Client: The target is Polymerase beta nucleotidyltransferase domain-containing protein, from Bacteria.

Target sequence: MSLENRYKKILLDIINKKIPNCKVYLFGSRARQDHKSGSDFDLAIEAEKEISLLDILAIQNEIEETNIPVFVDIVDLKTASDLLKEEVKNEGILWQN

Starting nanobody: EVQLLESGGGEVQPGGSLRLSCAASGFTIRDSKMSWYRQAPGKQREWVSVIFPDGDTLYAESVKGRFTISRDNAKNTLYLQMSSLRAEDTAVYYCVRRVRFGAGIPRGRGSYWGQGTLVTVKP

In silico complex, binder last:
Amino acid sequence: MSLENRYKKILLDIINKKIPNCKVYLFGSRARQDHKSGSDFDLAIEAEKEISLLDILAIQNEIEETNIPVFVDIVDLKTASDLLKEEVKNEGILWQN
Amino acid sequence: EVQLLESGGGEVQPGGSLRLSCAASGFTIRDSKMSWYRQAPGKQREWVSVIFPDGDTLYAESVKGRFTISRDNAKNTLYLQMSSLRAEDTAVYYCVRRVRFGAGIPRGRGSYWGQGTLVTVKP
Repeated sequence: MSLENRYKKILLDIINKKIPNCKVYLFGSRARQDHKSGSDFDLAIEAEKEISLLDILAIQNEIEETNIPVFVDIVDLKTASDLLKEEVKNEGILWQN
Repeated sequence: EVQLLESGGGEVQPGGSLRLSCAASGFTIRDSKMSWYRQAPGKQREWVSVIFPDGDTLYAESVKGRFTISRDNAKNTLYLQMSSLRAEDTAVYYCVRRVRFGAGIPRGRGSYWGQGTLVTVKP
């Protein structure tokens, strides 16, 4: 299993524990495949309702407890800018439905 | 007050070597997850290397075998020994302290960054 696939599984497990029943999209340079090994992971979460700041911070703290060495950016797709929503729509890769 | 002060950057020929230093104050680097990041003009930041509190290290694939992260706990200083430098290594290099939200005195979104030191590898 590739290192990125291991990270994907870890990240989805953390997200699902805090935000059940959500869609998760990879976007940014890793989704476009113009990234480097040290590039950030950019994840957009789509849930039924707006995701609280406390839930996002809890997810980020759990990620920090892992050995994932790069930054992982978590955004709530529902409250994201129109530009970011368009980027996810055009280039995002669905990690979880 | 947490401070991270990078030094050691400069111009170097391809194949050359540099050693970057990051003097830390306001916390103990031995107890911290310390990283080097870099950002070339017009590019996204990228992680280069990390040293964990237990002393384990990891490297980005692009620098494996060429760069070595280390620390001197007595001097509270982080190092990056860079060798076999290439044009694509040209970037501003940043010393970064990773922290949890709510762990003591966080400044920013779970990390503290130094001002950066420029490394230029001549084409």

Consultant: Every structure and outcome here is a computed prediction, untested by experiment.

Client: Numbering each chain sequentially, would Leu58→Lys in the binder count as an affinity-maturing change?

Consultant: No, predicted affinity stays flat. This CDR2 leucine grazes target Asn67 and Pro69, whereas lysine rests against Asn67 to no clear benefit. The starting design remains the current lead.

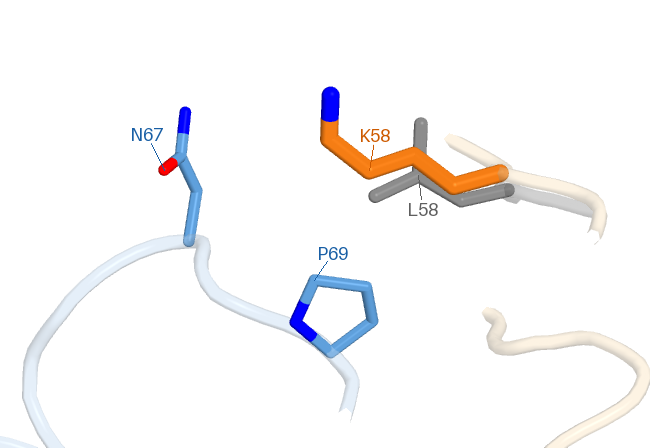
Leu58→Lys beside target Asn67 and Pro69, with the old side chain gray, the new one orange and target residues blue. In every panel, a dashed line is a polar contact in that particular model; only those that persist from model to model count as bonds in the text.

Client: True or false: Phe101→Tyr weakens binding.

Consultant: False, it is predicted to strengthen it, and joins the current lead. Either ring at this CDR3 position lies against target Leu57, Gln60 and Asn61, with a backbone hydrogen bond to Asn61. The contacts do not explain why the added hydroxyl helps.

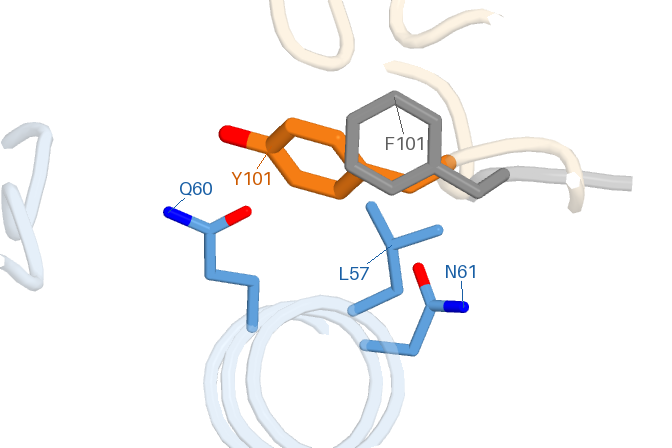
Phe101→Tyr with target Leu57, Gln60 and Asn61.

Client: Does Ser111→Gly improve binding?

Consultant: Yes, in the predictions, so it is carried forward. This CDR3 position gives up its contact with target Phe71. Binder Arg107 now reaches target Gln60, while binder Arg98 stops packing against target Glu64. Glycine's flexibility may let the loop settle more comfortably.

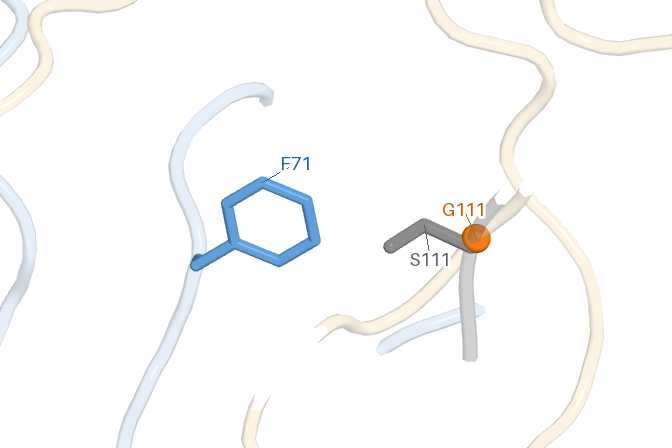
Ser111→Gly near target Phe71.

Client: Does Arg107→Met improve binding, or is it a liability?

Consultant: Neither; it is modelled as neutral, and arginine stays. From CDR3, arginine touches target Ile56, Leu57 and Gln60 and hydrogen-bonds to the Ile74 backbone. Methionine keeps only Leu57. Gains elsewhere may compensate: binder Tyr37 bonds to the target's Pro69 backbone, and binder Arg98 again lies against target Glu64.

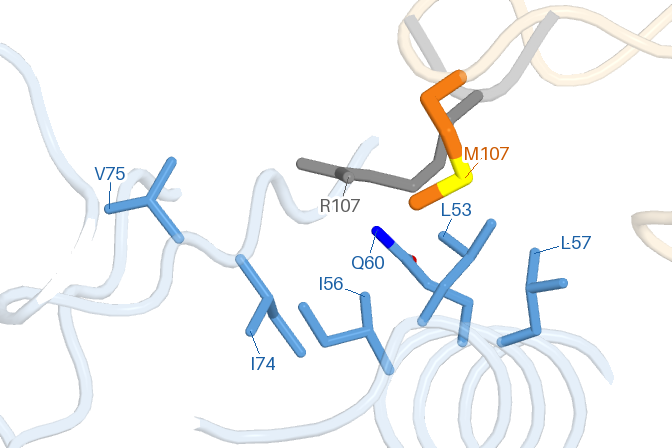
Arg107→Met with target Ile56, Leu57, Gln60 and Ile74.

Client: Is the Arg98→Met variant expected to keep, gain or lose binding?

Consultant: It is expected to lose binding. This CDR3 arginine forms a salt bridge with target Glu64, hydrogen-bonds to the Pro69 backbone and leans on Phe71. Methionine offers only nonpolar contact with target Val70 and Phe71. The binder shifts, and its Lys33 trades bonds to target Glu64 for the backbones of Thr66 and Ile68. Arginine's polar contacts probably hold the binder in register.

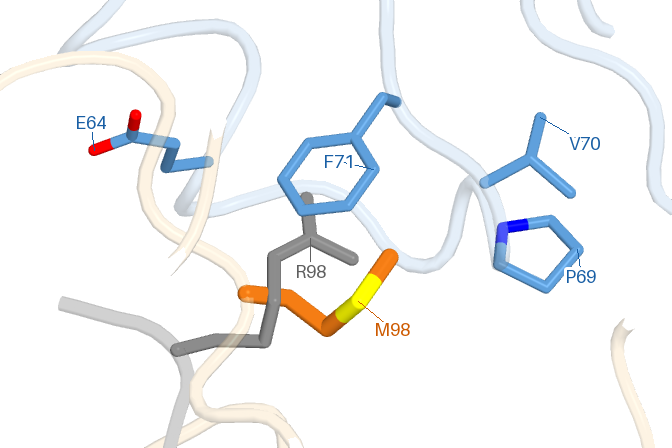
Arg98→Met with target Glu64, Pro69, Val70 and Phe71.

Client: Would Gly110→Ser mature affinity?

Consultant: No, it erodes predicted affinity. Serine presses against target Phe71, which the CDR3 glycine only brushes, but binder Arg107 loses target Gln60. Even a small side chain here may disturb the loop.

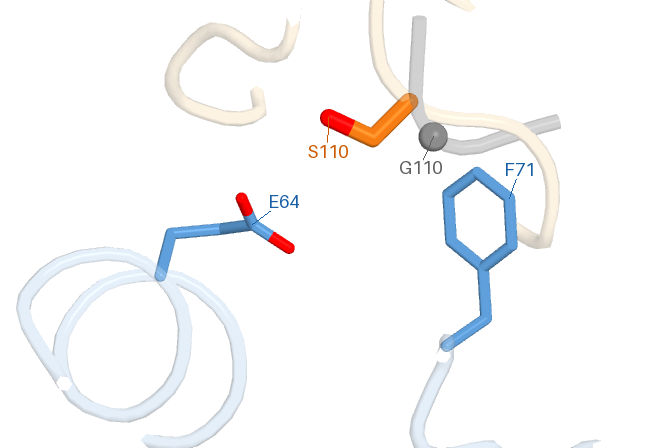
Gly110→Ser near target Glu64 and Phe71.

Client: True or false: Arg98→His makes a weaker binder.

Consultant: True, it is predicted to be far weaker. No reliable bound arrangement emerges. Histidine is shorter and mostly uncharged, so it probably cannot span target Glu64, Pro69 and Phe71 as arginine does.

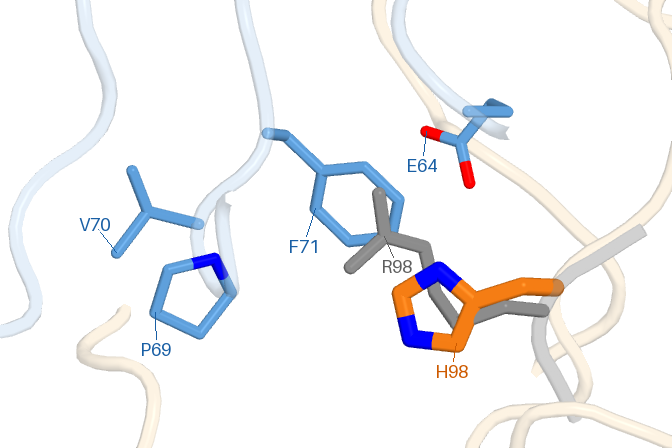
Arg98→His with target Glu64, Pro69, Val70 and Phe71.

Client: Does Ile29→Val + Val50→Ile + Leu58→Met + Arg109→Lys improve binding?

Consultant: Yes, computed binding improves, and all four enter the current lead. Their contacts look much as before: position 29 in CDR1 has no lasting contact, 50 and 58 in CDR2 respectively skim and rest on target Pro69, and 109 in CDR3 grazes target Phe71. Binder Arg98 regains packing against target Glu64, while binder Arg107 loses target Gln60. The fit may be subtly better, but this step singles out no one change.

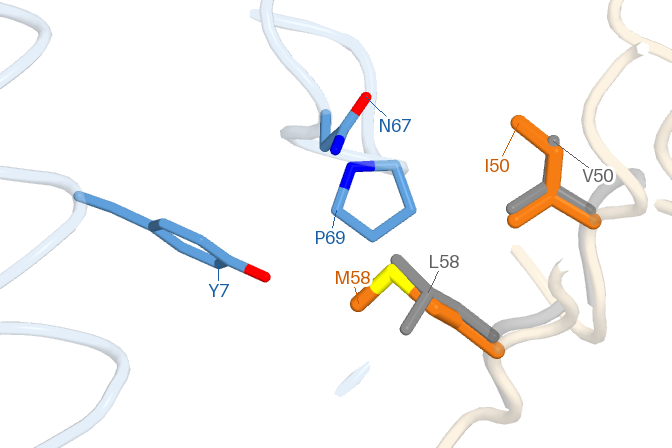
Leu58→Met + Val50→Ile with target Tyr7, Asn67 and Pro69.

Client: Is Arg98→Phe + Tyr101→Phe + Arg107→Asn + Gly110→Ala an improvement or a liability?

Consultant: A severe predicted liability, leaving the binder's placement uncertain. In the current lead, these CDR3 residues cover target Leu57, Gln60, Asn61, Glu64, Pro69 and Phe71. Losing binder Arg98's salt bridge is a plausible cause, though the four effects cannot be separated.

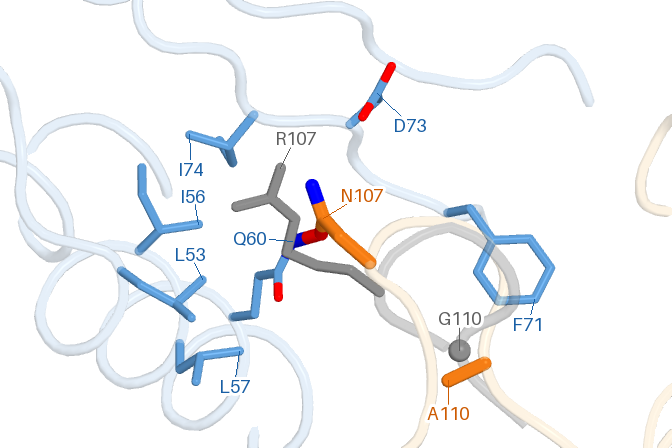
Arg107→Asn + Gly110→Ala with target Ile56, Leu57, Gln60 and Phe71.

Client: Should Tyr101→Asp keep, gain or lose binding?

Consultant: It is expected to lose a great deal. The backbone hydrogen bond to target Asn61 survives, but the ring's packing against Gln60 and Asn61 disappears. Aspartate also brings negative charge toward a target helix bearing Glu64 and Glu65, which may add to the cost.

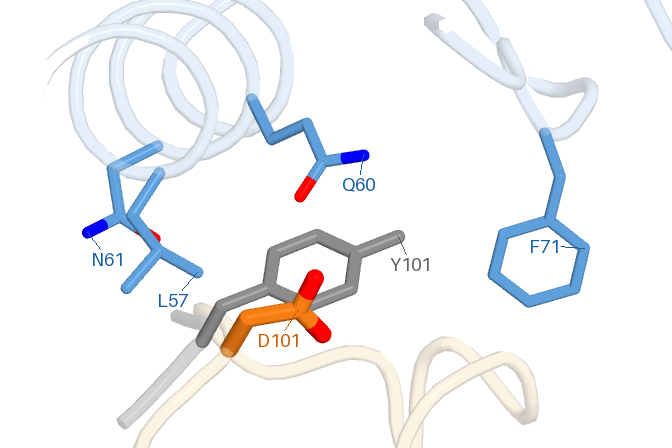
Tyr101→Asp with target Leu57, Gln60, Asn61 and Phe71.

Client: Would Lys33→Asp + Met58→Asn + Arg98→Trp + Gly110→Val be affinity-maturing?

Consultant: No, modelled affinity falls sharply, with no dependable complex. Lys33 in the binder's CDR1 and Arg98 both pair with target Glu64, and neither replacement is positive. The other changes alter residues beside target Pro69 and Phe71, so the blame may be shared.

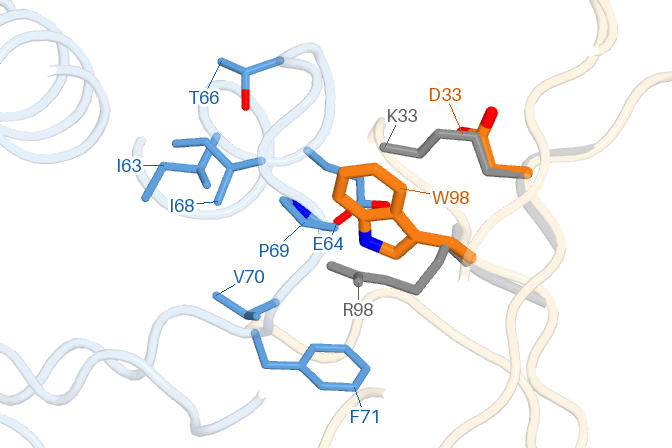
Arg98→Trp + Lys33→Asp laid onto the current lead's pose, with target Glu64, Thr66, Pro69 and Phe71.

Client: True or false: Arg98→Pro weakens binding.

Consultant: True, drastically so in the predictions, and the binder cannot be placed with confidence. Proline can supply neither the salt bridge to target Glu64 nor the hydrogen bond to Pro69, and it may distort the base of CDR3.

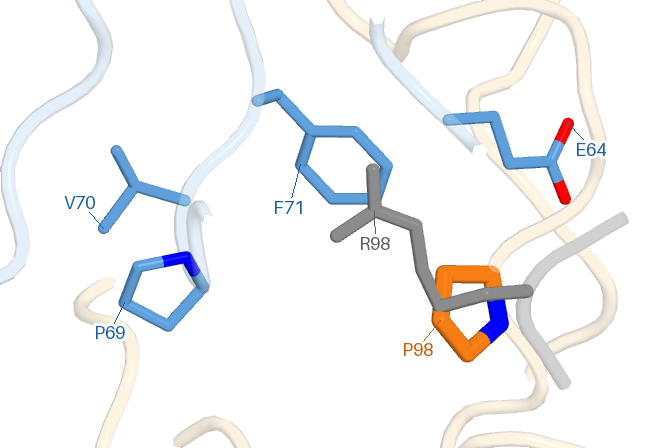
Arg98→Pro with target Glu64, Pro69, Val70 and Phe71.

Client: Does Lys33→His improve binding?

Consultant: No, it makes predicted binding much worse. Lysine lies along target Glu64, pairing with its charge and hydrogen-bonding to its backbone. Histidine yields no trustworthy complex, presumably because it lacks the reach and steady positive charge.

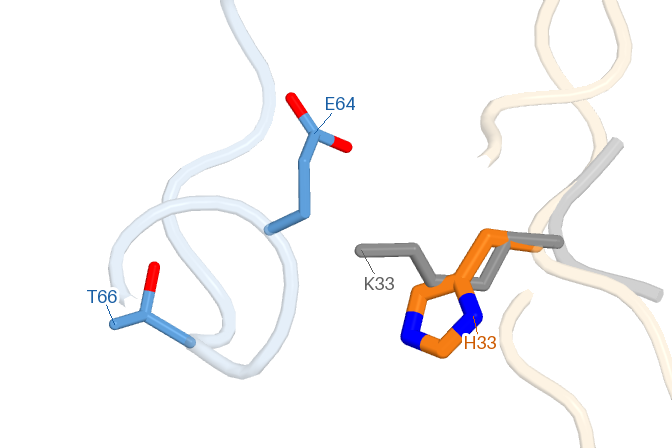
Lys33→His near target Glu64 and Thr66.

Client: Does Lys33→Glu help, or is it a liability?

Consultant: It is modelled as a major liability, again without a convincing bound structure. An acid replaces a positive partner of target Glu64, probably turning attraction into repulsion.

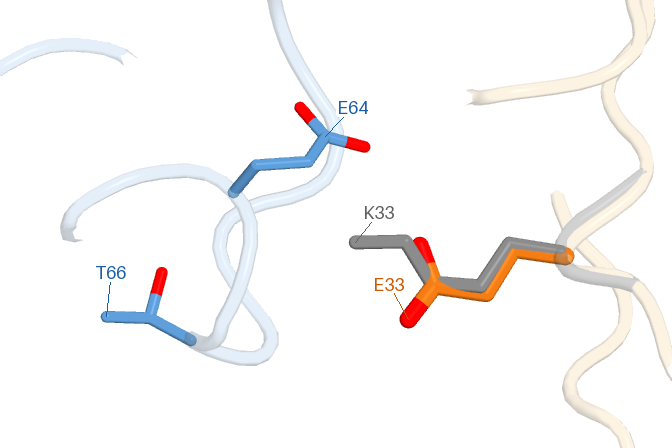
Lys33→Glu laid onto the current lead's pose, near target Glu64 and Thr66.

Client: Is Tyr101→Asn likely to keep, gain or lose binding?

Consultant: A loss is predicted. Asparagine retains the backbone bond to target Asn61 but not the packing against Gln60 and Asn61, and binder Arg107 leaves target Leu57. The drop is milder than with the similarly sized aspartate, suggesting that losing the ring and adding negative charge each carry a cost.

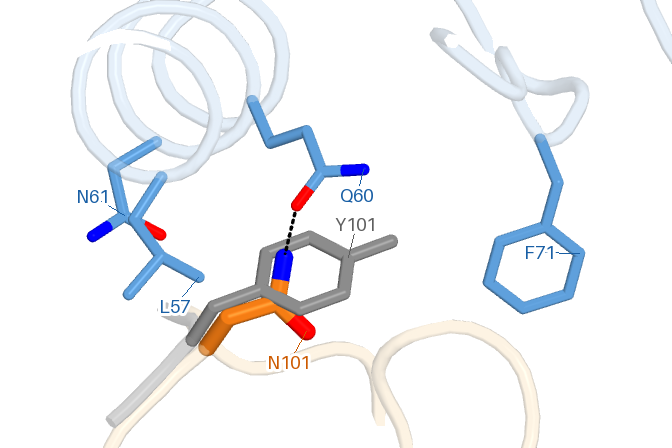
Tyr101→Asn with target Leu57, Gln60, Asn61 and Phe71.

Client: Would Val99→Leu count as affinity-maturing?

Consultant: No, it lowers computed affinity. Either side chain at this CDR3 position only skims target Glu64, and binder Arg107 even gains contact with target Ile56. The contacts leave the loss unexplained.

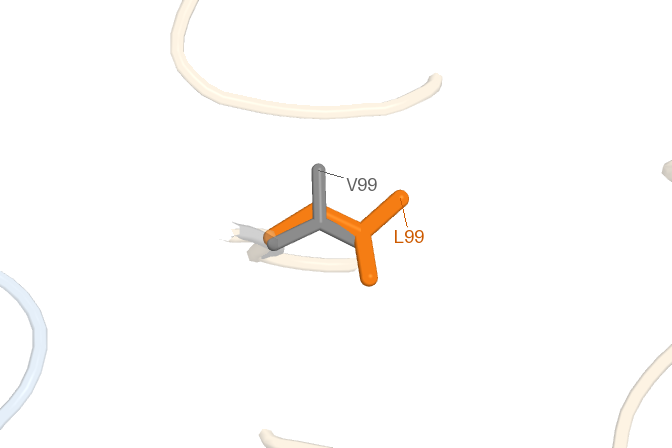
Val99→Leu, with no target residue close enough to draw.

Client: True or false: Phe52→Glu makes a weaker binder.

Consultant: True, it is expected to be much weaker. The CDR2 phenylalanine sits against target Asn67, whereas glutamate makes no lasting contact. The missing ring surface, the added charge or both may be responsible.

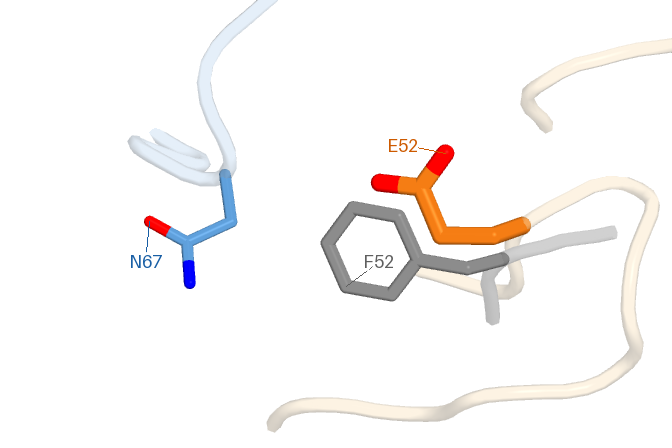
Phe52→Glu beside target Asn67.

Client: Which variant ranks highest overall?

Consultant: The one carrying Ile29→Val + Val50→Ile + Leu58→Met + Phe101→Tyr + Arg109→Lys + Ser111→Gly. It ranks far above the starting design, with a confidently predicted interface.

Final sequence: EVQLLESGGGEVQPGGSLRLSCAASGFTVRDSKMSWYRQAPGKQREWVSIIFPDGDTMYAESVKGRFTISRDNAKNTLYLQMSSLRAEDTAVYYCVRRVRYGAGIPRGKGGYWGQGTLVTVKP

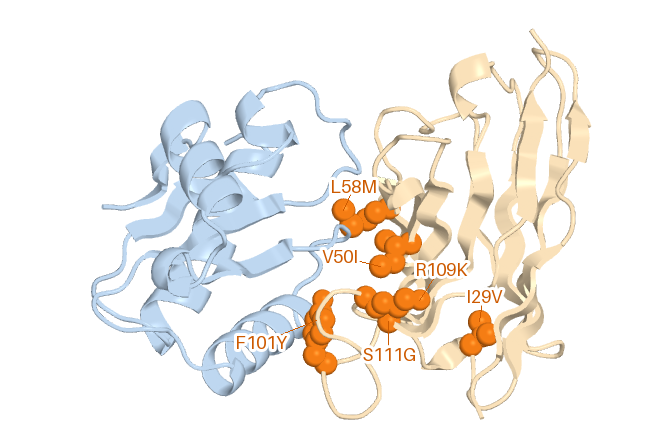
The final complex, with the target pale blue, the binder pale orange and side chains that differ from the start as orange spheres.

Client: What does this target want from a binder?

Consultant: The predictions favor long, positive side chains facing its acids, above all binder Lys33 and Arg98 at target Glu64. Binder Arg100 and Arg45 also pair with target Glu65 and Asp40 respectively, though no step tests them.

They also favor aromatic rings at binder position 52, against target Asn67, and at 101, preferably tyrosine, against target Gln60 and Asn61. The binder's unvaried framework residues Tyr37, Trp47 and Trp113 cover the target loop from Pro69 to Phe71. Glycine is preferred to serine at binder positions 110 and 111, and valine to leucine at 99, while 58 and 107 tolerate some variation.

They argue against replacing binder Lys33 or Arg98, putting acids at 33, 52 or 101, or exchanging the ring at 101 for a small polar side chain.